A phenylalanine flanked by leucines sits at the heart of this site, a largely helical surface with charged residues at its rim. The target is a peptidase M15C domain-containing protein from a Xanthomonadales bacterium, and the binder is a nanobody, numbered sequentially along its chain. Every structure and outcome here is computed, and nothing was measured.

Target sequence: MTLRQKQSKFASMTALLIQVAYEQGYEMTIGDVWARSGHIRGSFHYKKLAIDLNLFKNGKYLKGTKAHELLGLFWESIGGTWGGRWQDGNHYSYGE

Starting nanobody: EVQLVESGGGLVQAGGSLRLSCVASGITSSNVDEAWYRQPPGNERDWVATIFLGLPFYADSVKGRFTVSRDNAKNTLYLQMNSLEPEDTATYYCWDIQRKIWGQGTLVTVSS

Modelled complex:
């Protein structure tokens, strides 16, 4: 797949993740999607293959990797890489 | 120890149907989330369908044609594949999400 094709698949996967989140009673805001700096070297944010998502339930911001675990497992089930495996629980990416 | 064994693959004409099975052994009665992946010849594994918290999810390429389901009494995951296309030719794997265990795969060949 080309980079553009990977970005399109990533966008489709992100749509499923957001739908699952709302079906489970969460709300979200979107954090960093594309960046030229402010992330580690080789970050998928620089390729538009990663997204940071902020998670809310009953109007309360949910902080920490544990709060994202359900959505992280779902993301992994559809071929994504979830940042909670290295304590970056709001980070969702697609790639090798 | 958990093991996953896929079956039901074979040769089928375009437009045909197949039902794949994935039998799990060694699983307790805890929550079981599982997925189907496929690897076309010479390509990476691609996600096909997932059962997560009892709900089915599908890749865009198979939505409306494939149905994933699970029989918890038999510890068996199913993939009903209808309206098969040559592009569906692949080795199909089941995946235990939490334990990160792959099955051995079952080959599906769709001829035109």
């Amino acid at each position: 797949m080309t980079l553009r094709q990977k970005q399109s698949k990533f966008a489709s996967m992100t749509a499923l993740l957001i739908q699952v989140a709302y079906e489970q009673g969460y709300e979200m805001t979107i954090g960093d999607v594309w960046a030229r700096s402010g992330h580690i070297r080789g970050s998928f944010h620089y390729k538009k293959l990663a997204i940071d998502l902020n998670l809310f339930k009953n109007g309360k911001y949910l902080k920490g990797t544990k709060a994202h675990e359900l959505l992280g497992l779902f993301w992994e089930s559809i071929g994504g890489t979830w940042g909670g495996r290295w304590q970056d629980g709001n980070h969702y990416s697609y790639g090798e | 120890e958990v093991q996953l064994v896929e079956s039901g693959g074979g040769l089928v004409q375009a437009g045909g149907s197949l039902r794949l099975s994935c039998v799990a052994s060694g699983i307790t009665s805890s929550n079981v989330d599982e997925a189907w992946y496929r690897q076309p010849p010479g390509n990476e594994r691609d996600w096909v369908a997932t059962i997560f918290l009892g709900l089915p999810f599908y890749a865009d390429s198979v939505k409306g044609r494939f149905t994933v389901s699970r029989d918890n009494a038999k510890n068996t995951l199913y993939l009903q594949m209808n309206s098969l296309e040559p592009e569906d030719t692949a080795t199909y794997y089941c995946w235990d999400i939490q334990r990160k265990i792959w099955g051995q795969g079952t080959l599906v060949t769709v001829s035109s």

The starting design, our first lead, sets CDR2 residues Phe52, Leu53 and Phe57 against the target's Val20, Gln24, Leu70, Leu73 and Phe74. Binder Tyr37, Trp47 and Thr50 hydrogen-bond to the target backbone around Ser77.

## Mutant 1

Q: What does Lys100Arg do in CDR3?

A: The predicted effect is neutral, so it is not kept. Either side chain forms a salt bridge with target Glu76 while lying near the like-charged Arg85.

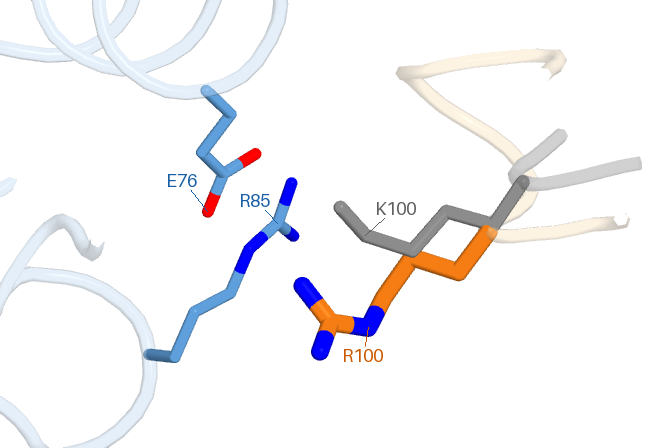
Lys100Arg beside Glu76 and Arg85, with the old side chain gray, the new one orange and target residues blue. Throughout, dashed lines are the polar contacts of just the one model drawn; some don't hold up in repeat predictions, and the text doesn't count them.

## Mutant 2

Q: How does Phe57Val + Ile97Trp fare?

A: It underperforms badly in silico and is dropped. Phe57 rested on target Val20 and Phe74, and CDR3's Ile97 on Leu73 and Ser77. The mutant cannot be placed reliably; lost packing at 57 or crowding at 97 could be responsible.

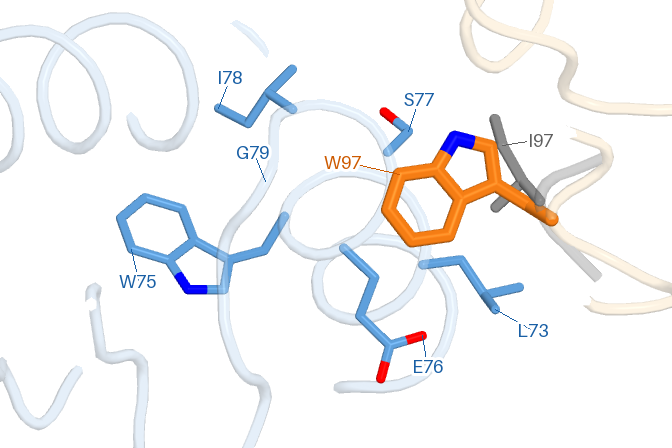
Ile97Trp laid onto the earlier design's pose, near target Leu73 and Trp75 through Gly79.

## Mutant 3

Q: What follows from Leu53Phe in CDR2?

A: Predicted affinity is lower, and leucine stays. It lay against target Gln24 and Leu70, where a rigid ring may fit less well, though the mutant's pose is uncertain.

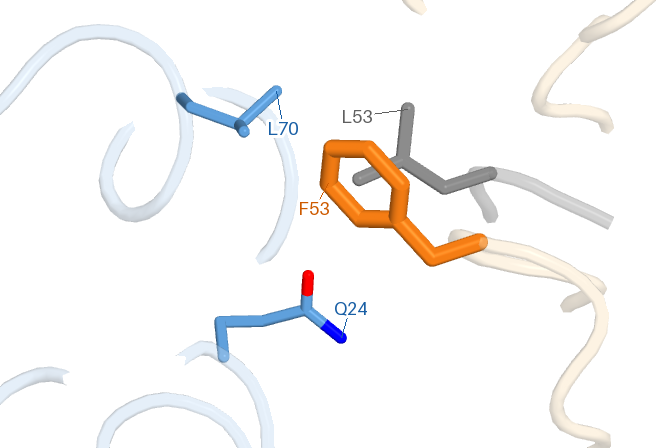
Leu53Phe with target Gln24 and Leu70.

## Mutant 4

Q: How does Thr50His + Leu53Tyr compare with the current lead?

A: It is far inferior by the score and is discarded. Rings replace both the threonine bonded to target Ser77's backbone and the leucine touching Gln24 and Leu70. No trustworthy pose emerges, and either change could be at fault.

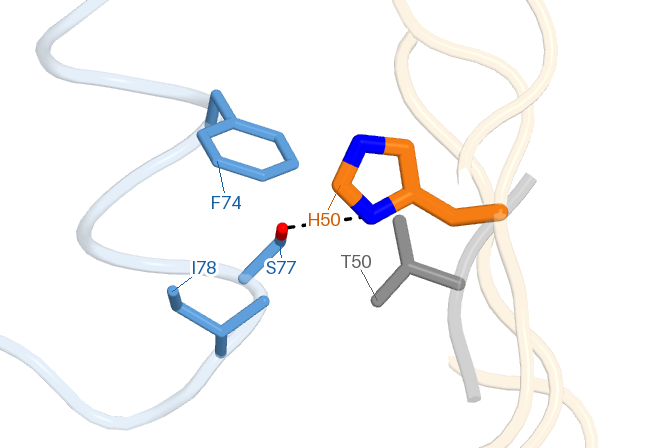
Thr50His with target Phe74, Ser77 and Ile78.

## Mutant 5

Q: What comes of Thr50Ser + Phe57Val + Lys100His?

A: The predicted effect is negative, so the lead stands. Valine offers target Val20 and Phe74 less surface, serine keeps only threonine's hydroxyl, and mostly neutral histidine is a poorer partner for Glu76. With the pose unresolved, these remain possible causes.

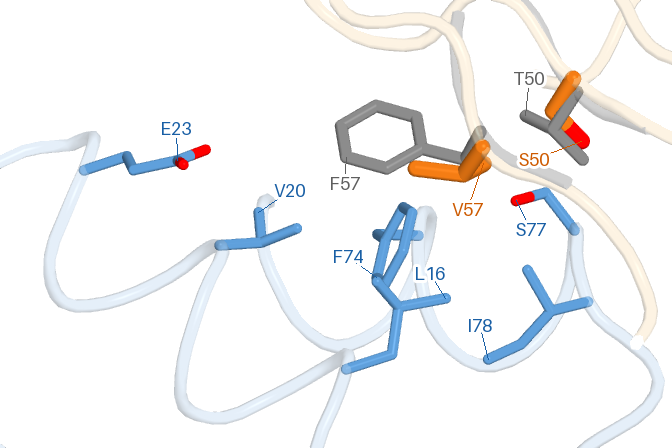
Phe57Val and Thr50Ser among target Leu16, Val20, Glu23, Phe74, Ser77 and Ile78.

## Mutant 6

Q: And Leu53Thr + Phe57Leu?

A: This mutant underperforms in silico and is set aside. Both side chains shrink, perhaps loosening CDR2's fit against target Leu70, Val20 and Phe74, but the model is too unsure to show new contacts.

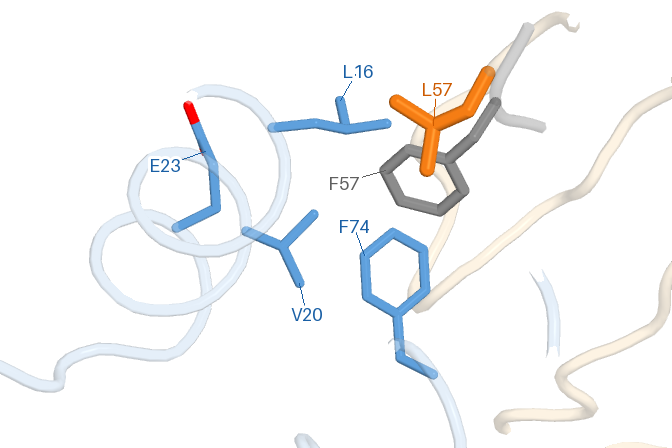
Phe57Leu with target Leu16, Val20, Glu23 and Phe74.

## Mutant 7

Q: What happens with Leu53His + Phe57Ser + Ile97Thr?

A: Predicted affinity is about unchanged, and the lead stays. His53 keeps target Leu70 but loses Gln24, Ser57 trades Val20 for Leu16 while retaining Phe74, and Thr97 trades Leu73 for Glu76 while retaining Ser77. Binder Thr50 gains contact with Phe74, and Phe52 leaves Leu73. This resettling may offset the losses.

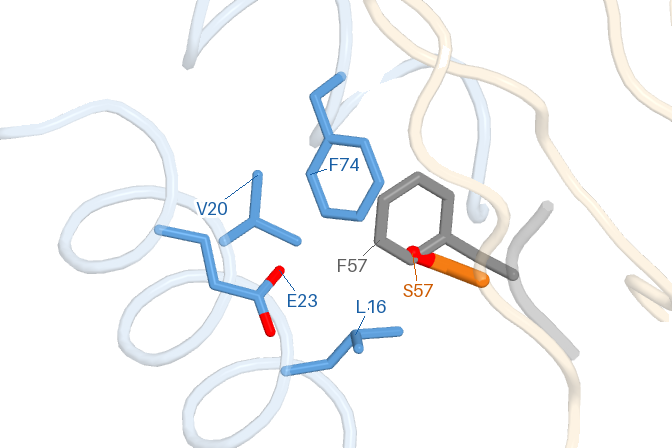
Phe57Ser with target Leu16, Val20, Glu23 and Phe74.

## Mutant 8

Q: Where does Phe52Tyr + Ile97Arg land?

A: Its predicted affinity is much lower, and it is rejected without a dependable pose. Phe52 covered target Leu70, Leu73 and Phe74, and Ile97 shared Leu73. Burying a hydroxyl or a long, charged side chain there could be costly.

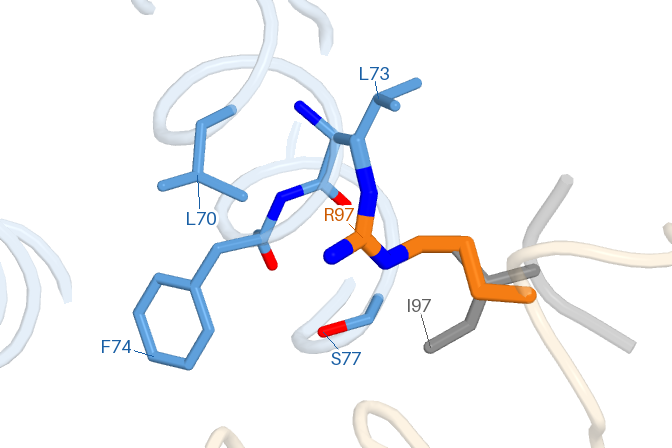
Ile97Arg with target Leu70, Leu73, Phe74 and Ser77.

## Mutant 9

Q: What is the effect of Leu55Arg + Lys100Arg?

A: The pair outperforms the current lead in silico and replaces it. CDR2's Leu55 had no lasting target contact, whereas Arg55 forms a salt bridge with Glu23. Arg100 keeps the bridge to Glu76. Since Lys100Arg alone was neutral, the gain probably comes from Arg55.

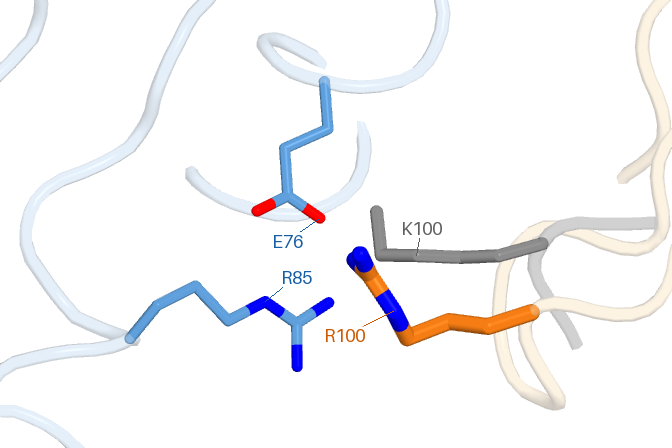
Lys100Arg with target Glu76 and Arg85.

## Mutant 10

Q: How does Leu53Val perform?

A: It is inferior by the score, so Leu53 remains. The pose is uncertain, but valine may be too short to reach target Gln24 and Leu70. Taken with the phenylalanine result, this suggests that shape matters beyond hydrophobicity.

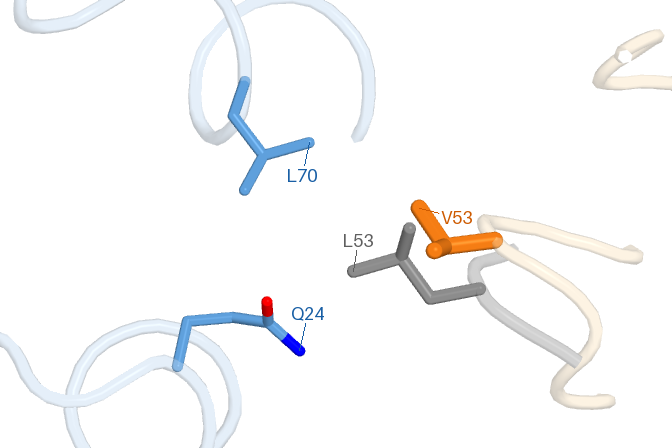
Leu53Val with target Gln24 and Leu70.

## Mutant 11

Q: What does Thr50Leu do in CDR2?

A: The predicted effect is positive, making this the current lead. Leucine gives up the hydrogen bond to target Ser77's backbone but still touches that residue and also reaches Phe74. Binder Trp47 moves its backbone bond from Ser77 to Ile78, and Tyr37 loses its bond to Glu76. Added nonpolar contact plausibly outweighs the losses.

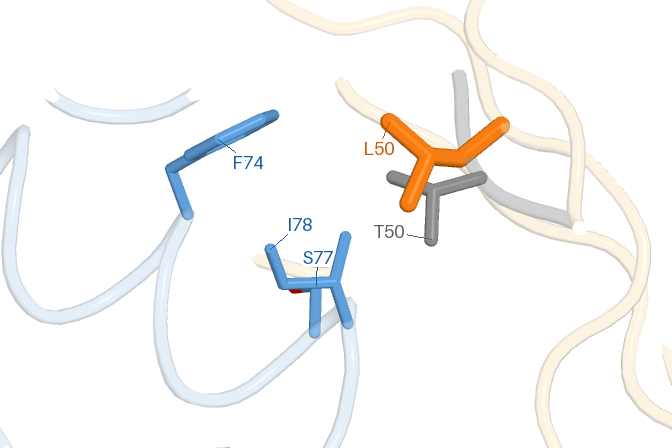
Thr50Leu with target Phe74, Ser77 and Ile78.

## Mutant 12

Q: What results from Leu50Thr + Ile97Val + Arg99Lys?

A: Predicted affinity is higher, and all three carry forward. Thr50 gives up target Phe74 and regains the Ser77 backbone bond. Val97 touches Leu73 and Ser77, where Ile97 had come to touch only Ser77. Binder Tyr37 recovers backbone bonds to Glu76 and Gly79, while CDR3 position 99 makes no stable contact before or after. No single mutation can be credited.

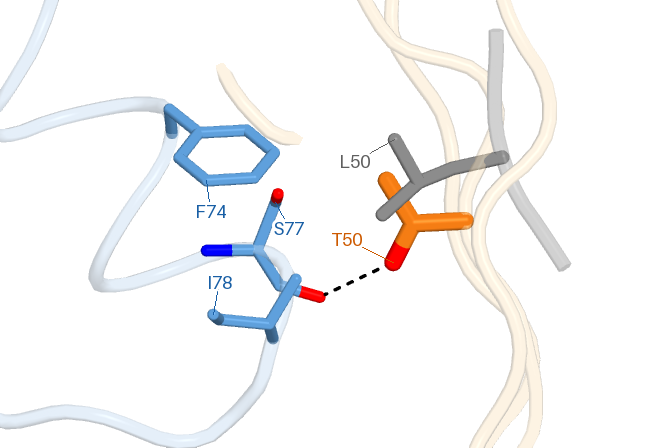
Leu50Thr with target Phe74, Ser77 and Ile78.

## Mutant 13

Q: How about Val32Pro + Pro56Thr + Gln98His?

A: The mutant ties with the current lead in silico and is not adopted. Positions 32 in CDR1 and 56 in CDR2 have no persistent target contact, and CDR3's 98 only grazes Leu73 with either side chain, which probably explains the indifference.

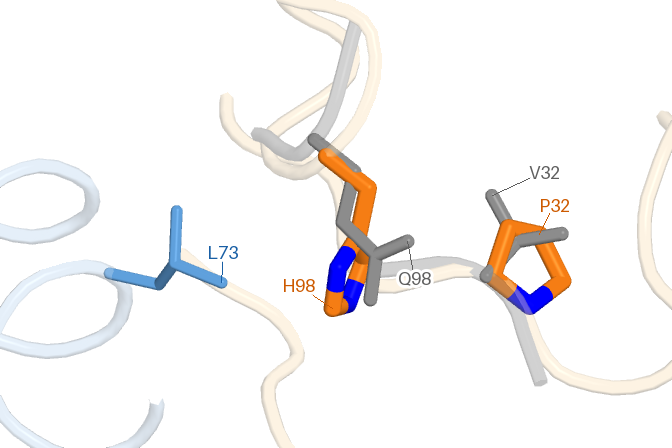
Gln98His and Val32Pro, with target Leu73.

## Mutant 14

Q: What does Arg100Asp change?

A: The predicted effect is negative, and arginine stays. Arg100 bridged to target Glu76 and leaned on Arg85 despite their like charges. Short, acidic aspartate holds neither, and binder Phe57 also loses Val20. Losing the Glu76 bridge is a likely cause.

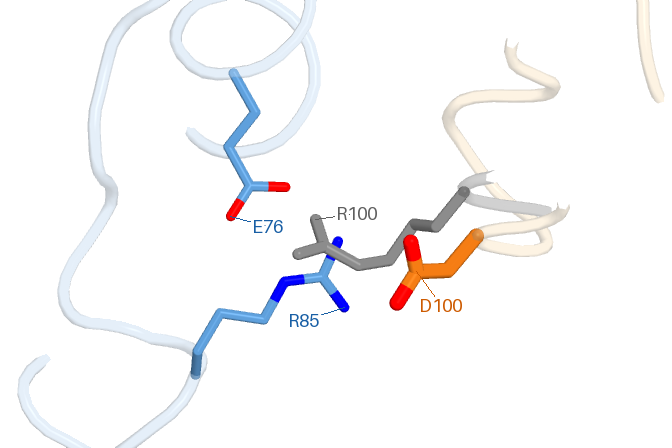
Arg100Asp with target Glu76 and Arg85.

## Mutant 15

Q: How does Val97Tyr fare?

A: It is far inferior by the score and is not retained. Valine fitted against target Leu73 and Ser77, while tyrosine yields no credible pose. Tryptophan and arginine here also accompanied large drops, suggesting limited room.

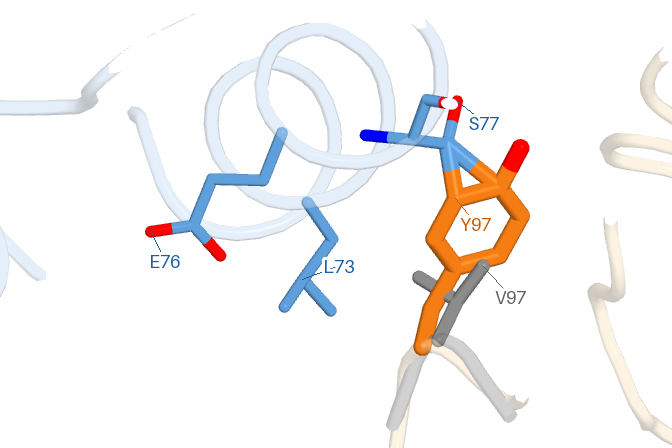
Val97Tyr with target Leu73, Glu76 and Ser77.

## Mutant 16

Q: What about Arg100Glu?

A: It underperforms in silico, leaving the lead in place. Glutamate forms a salt bridge with target Arg85 but forfeits the one with Glu76. Both acidic replacements suggest that Glu76 is the more valuable partner.

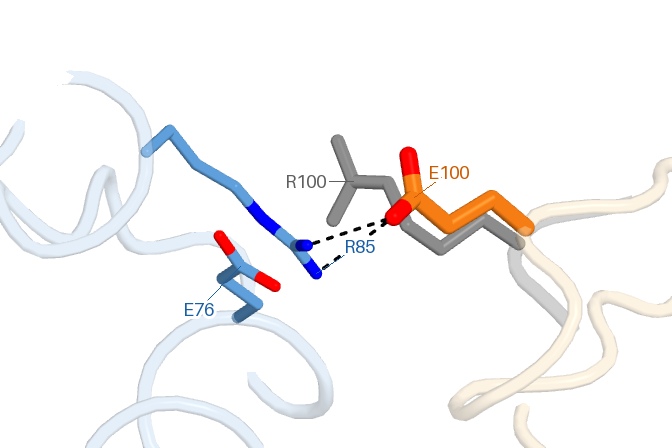
Arg100Glu with target Glu76 and Arg85.

## The resulting design

Mutant 12 is the best overall, differing from the start by Leu55Arg + Ile97Val + Arg99Lys + Lys100Arg. It is far superior to the start by the score, and its interface is predicted with moderate confidence.

Final sequence: EVQLVESGGGLVQAGGSLRLSCVASGITSSNVDEAWYRQPPGNERDWVATIFLGRPFYADSVKGRFTVSRDNAKNTLYLQMNSLEPEDTATYYCWDVQKRIWGQGTLVTVSS

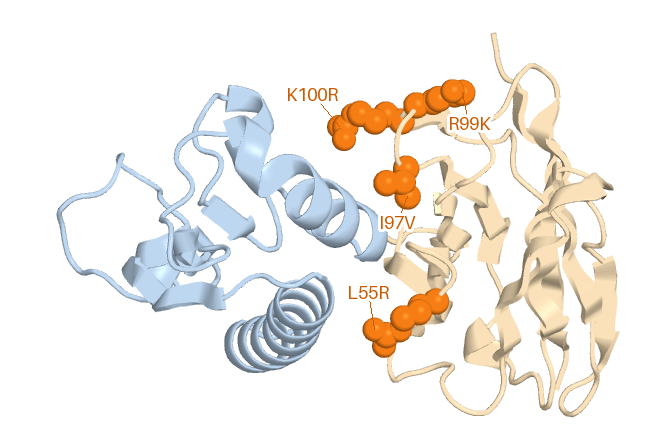
The final complex, with the target pale blue, the binder pale orange and side chains differing from the start as orange spheres.

## What this target wants

The predictions favor a nonpolar CDR2 core: Phe52 over target Leu70, Leu73 and Phe74, Leu53 against Gln24 and Leu70, and Phe57 over Leu16, Val20 and Phe74, although one combination with polar residues at 53 and 57 is tolerated. Framework Tyr37 and Trp47 supply hydrogen bonds to the target backbone from Glu76 to Gly79. Binder position 50 accepts threonine for hydrogen bonding or leucine for packing, and 97 suits a compact, branched side chain such as valine.

At the rim, the predictions favor positive charges, with Arg55 facing target Glu23 and arginine or lysine at 100 facing Glu76. They argue against bulk at 97, phenylalanine or valine at 53, and an acid at 100, even one that pairs with target Arg85.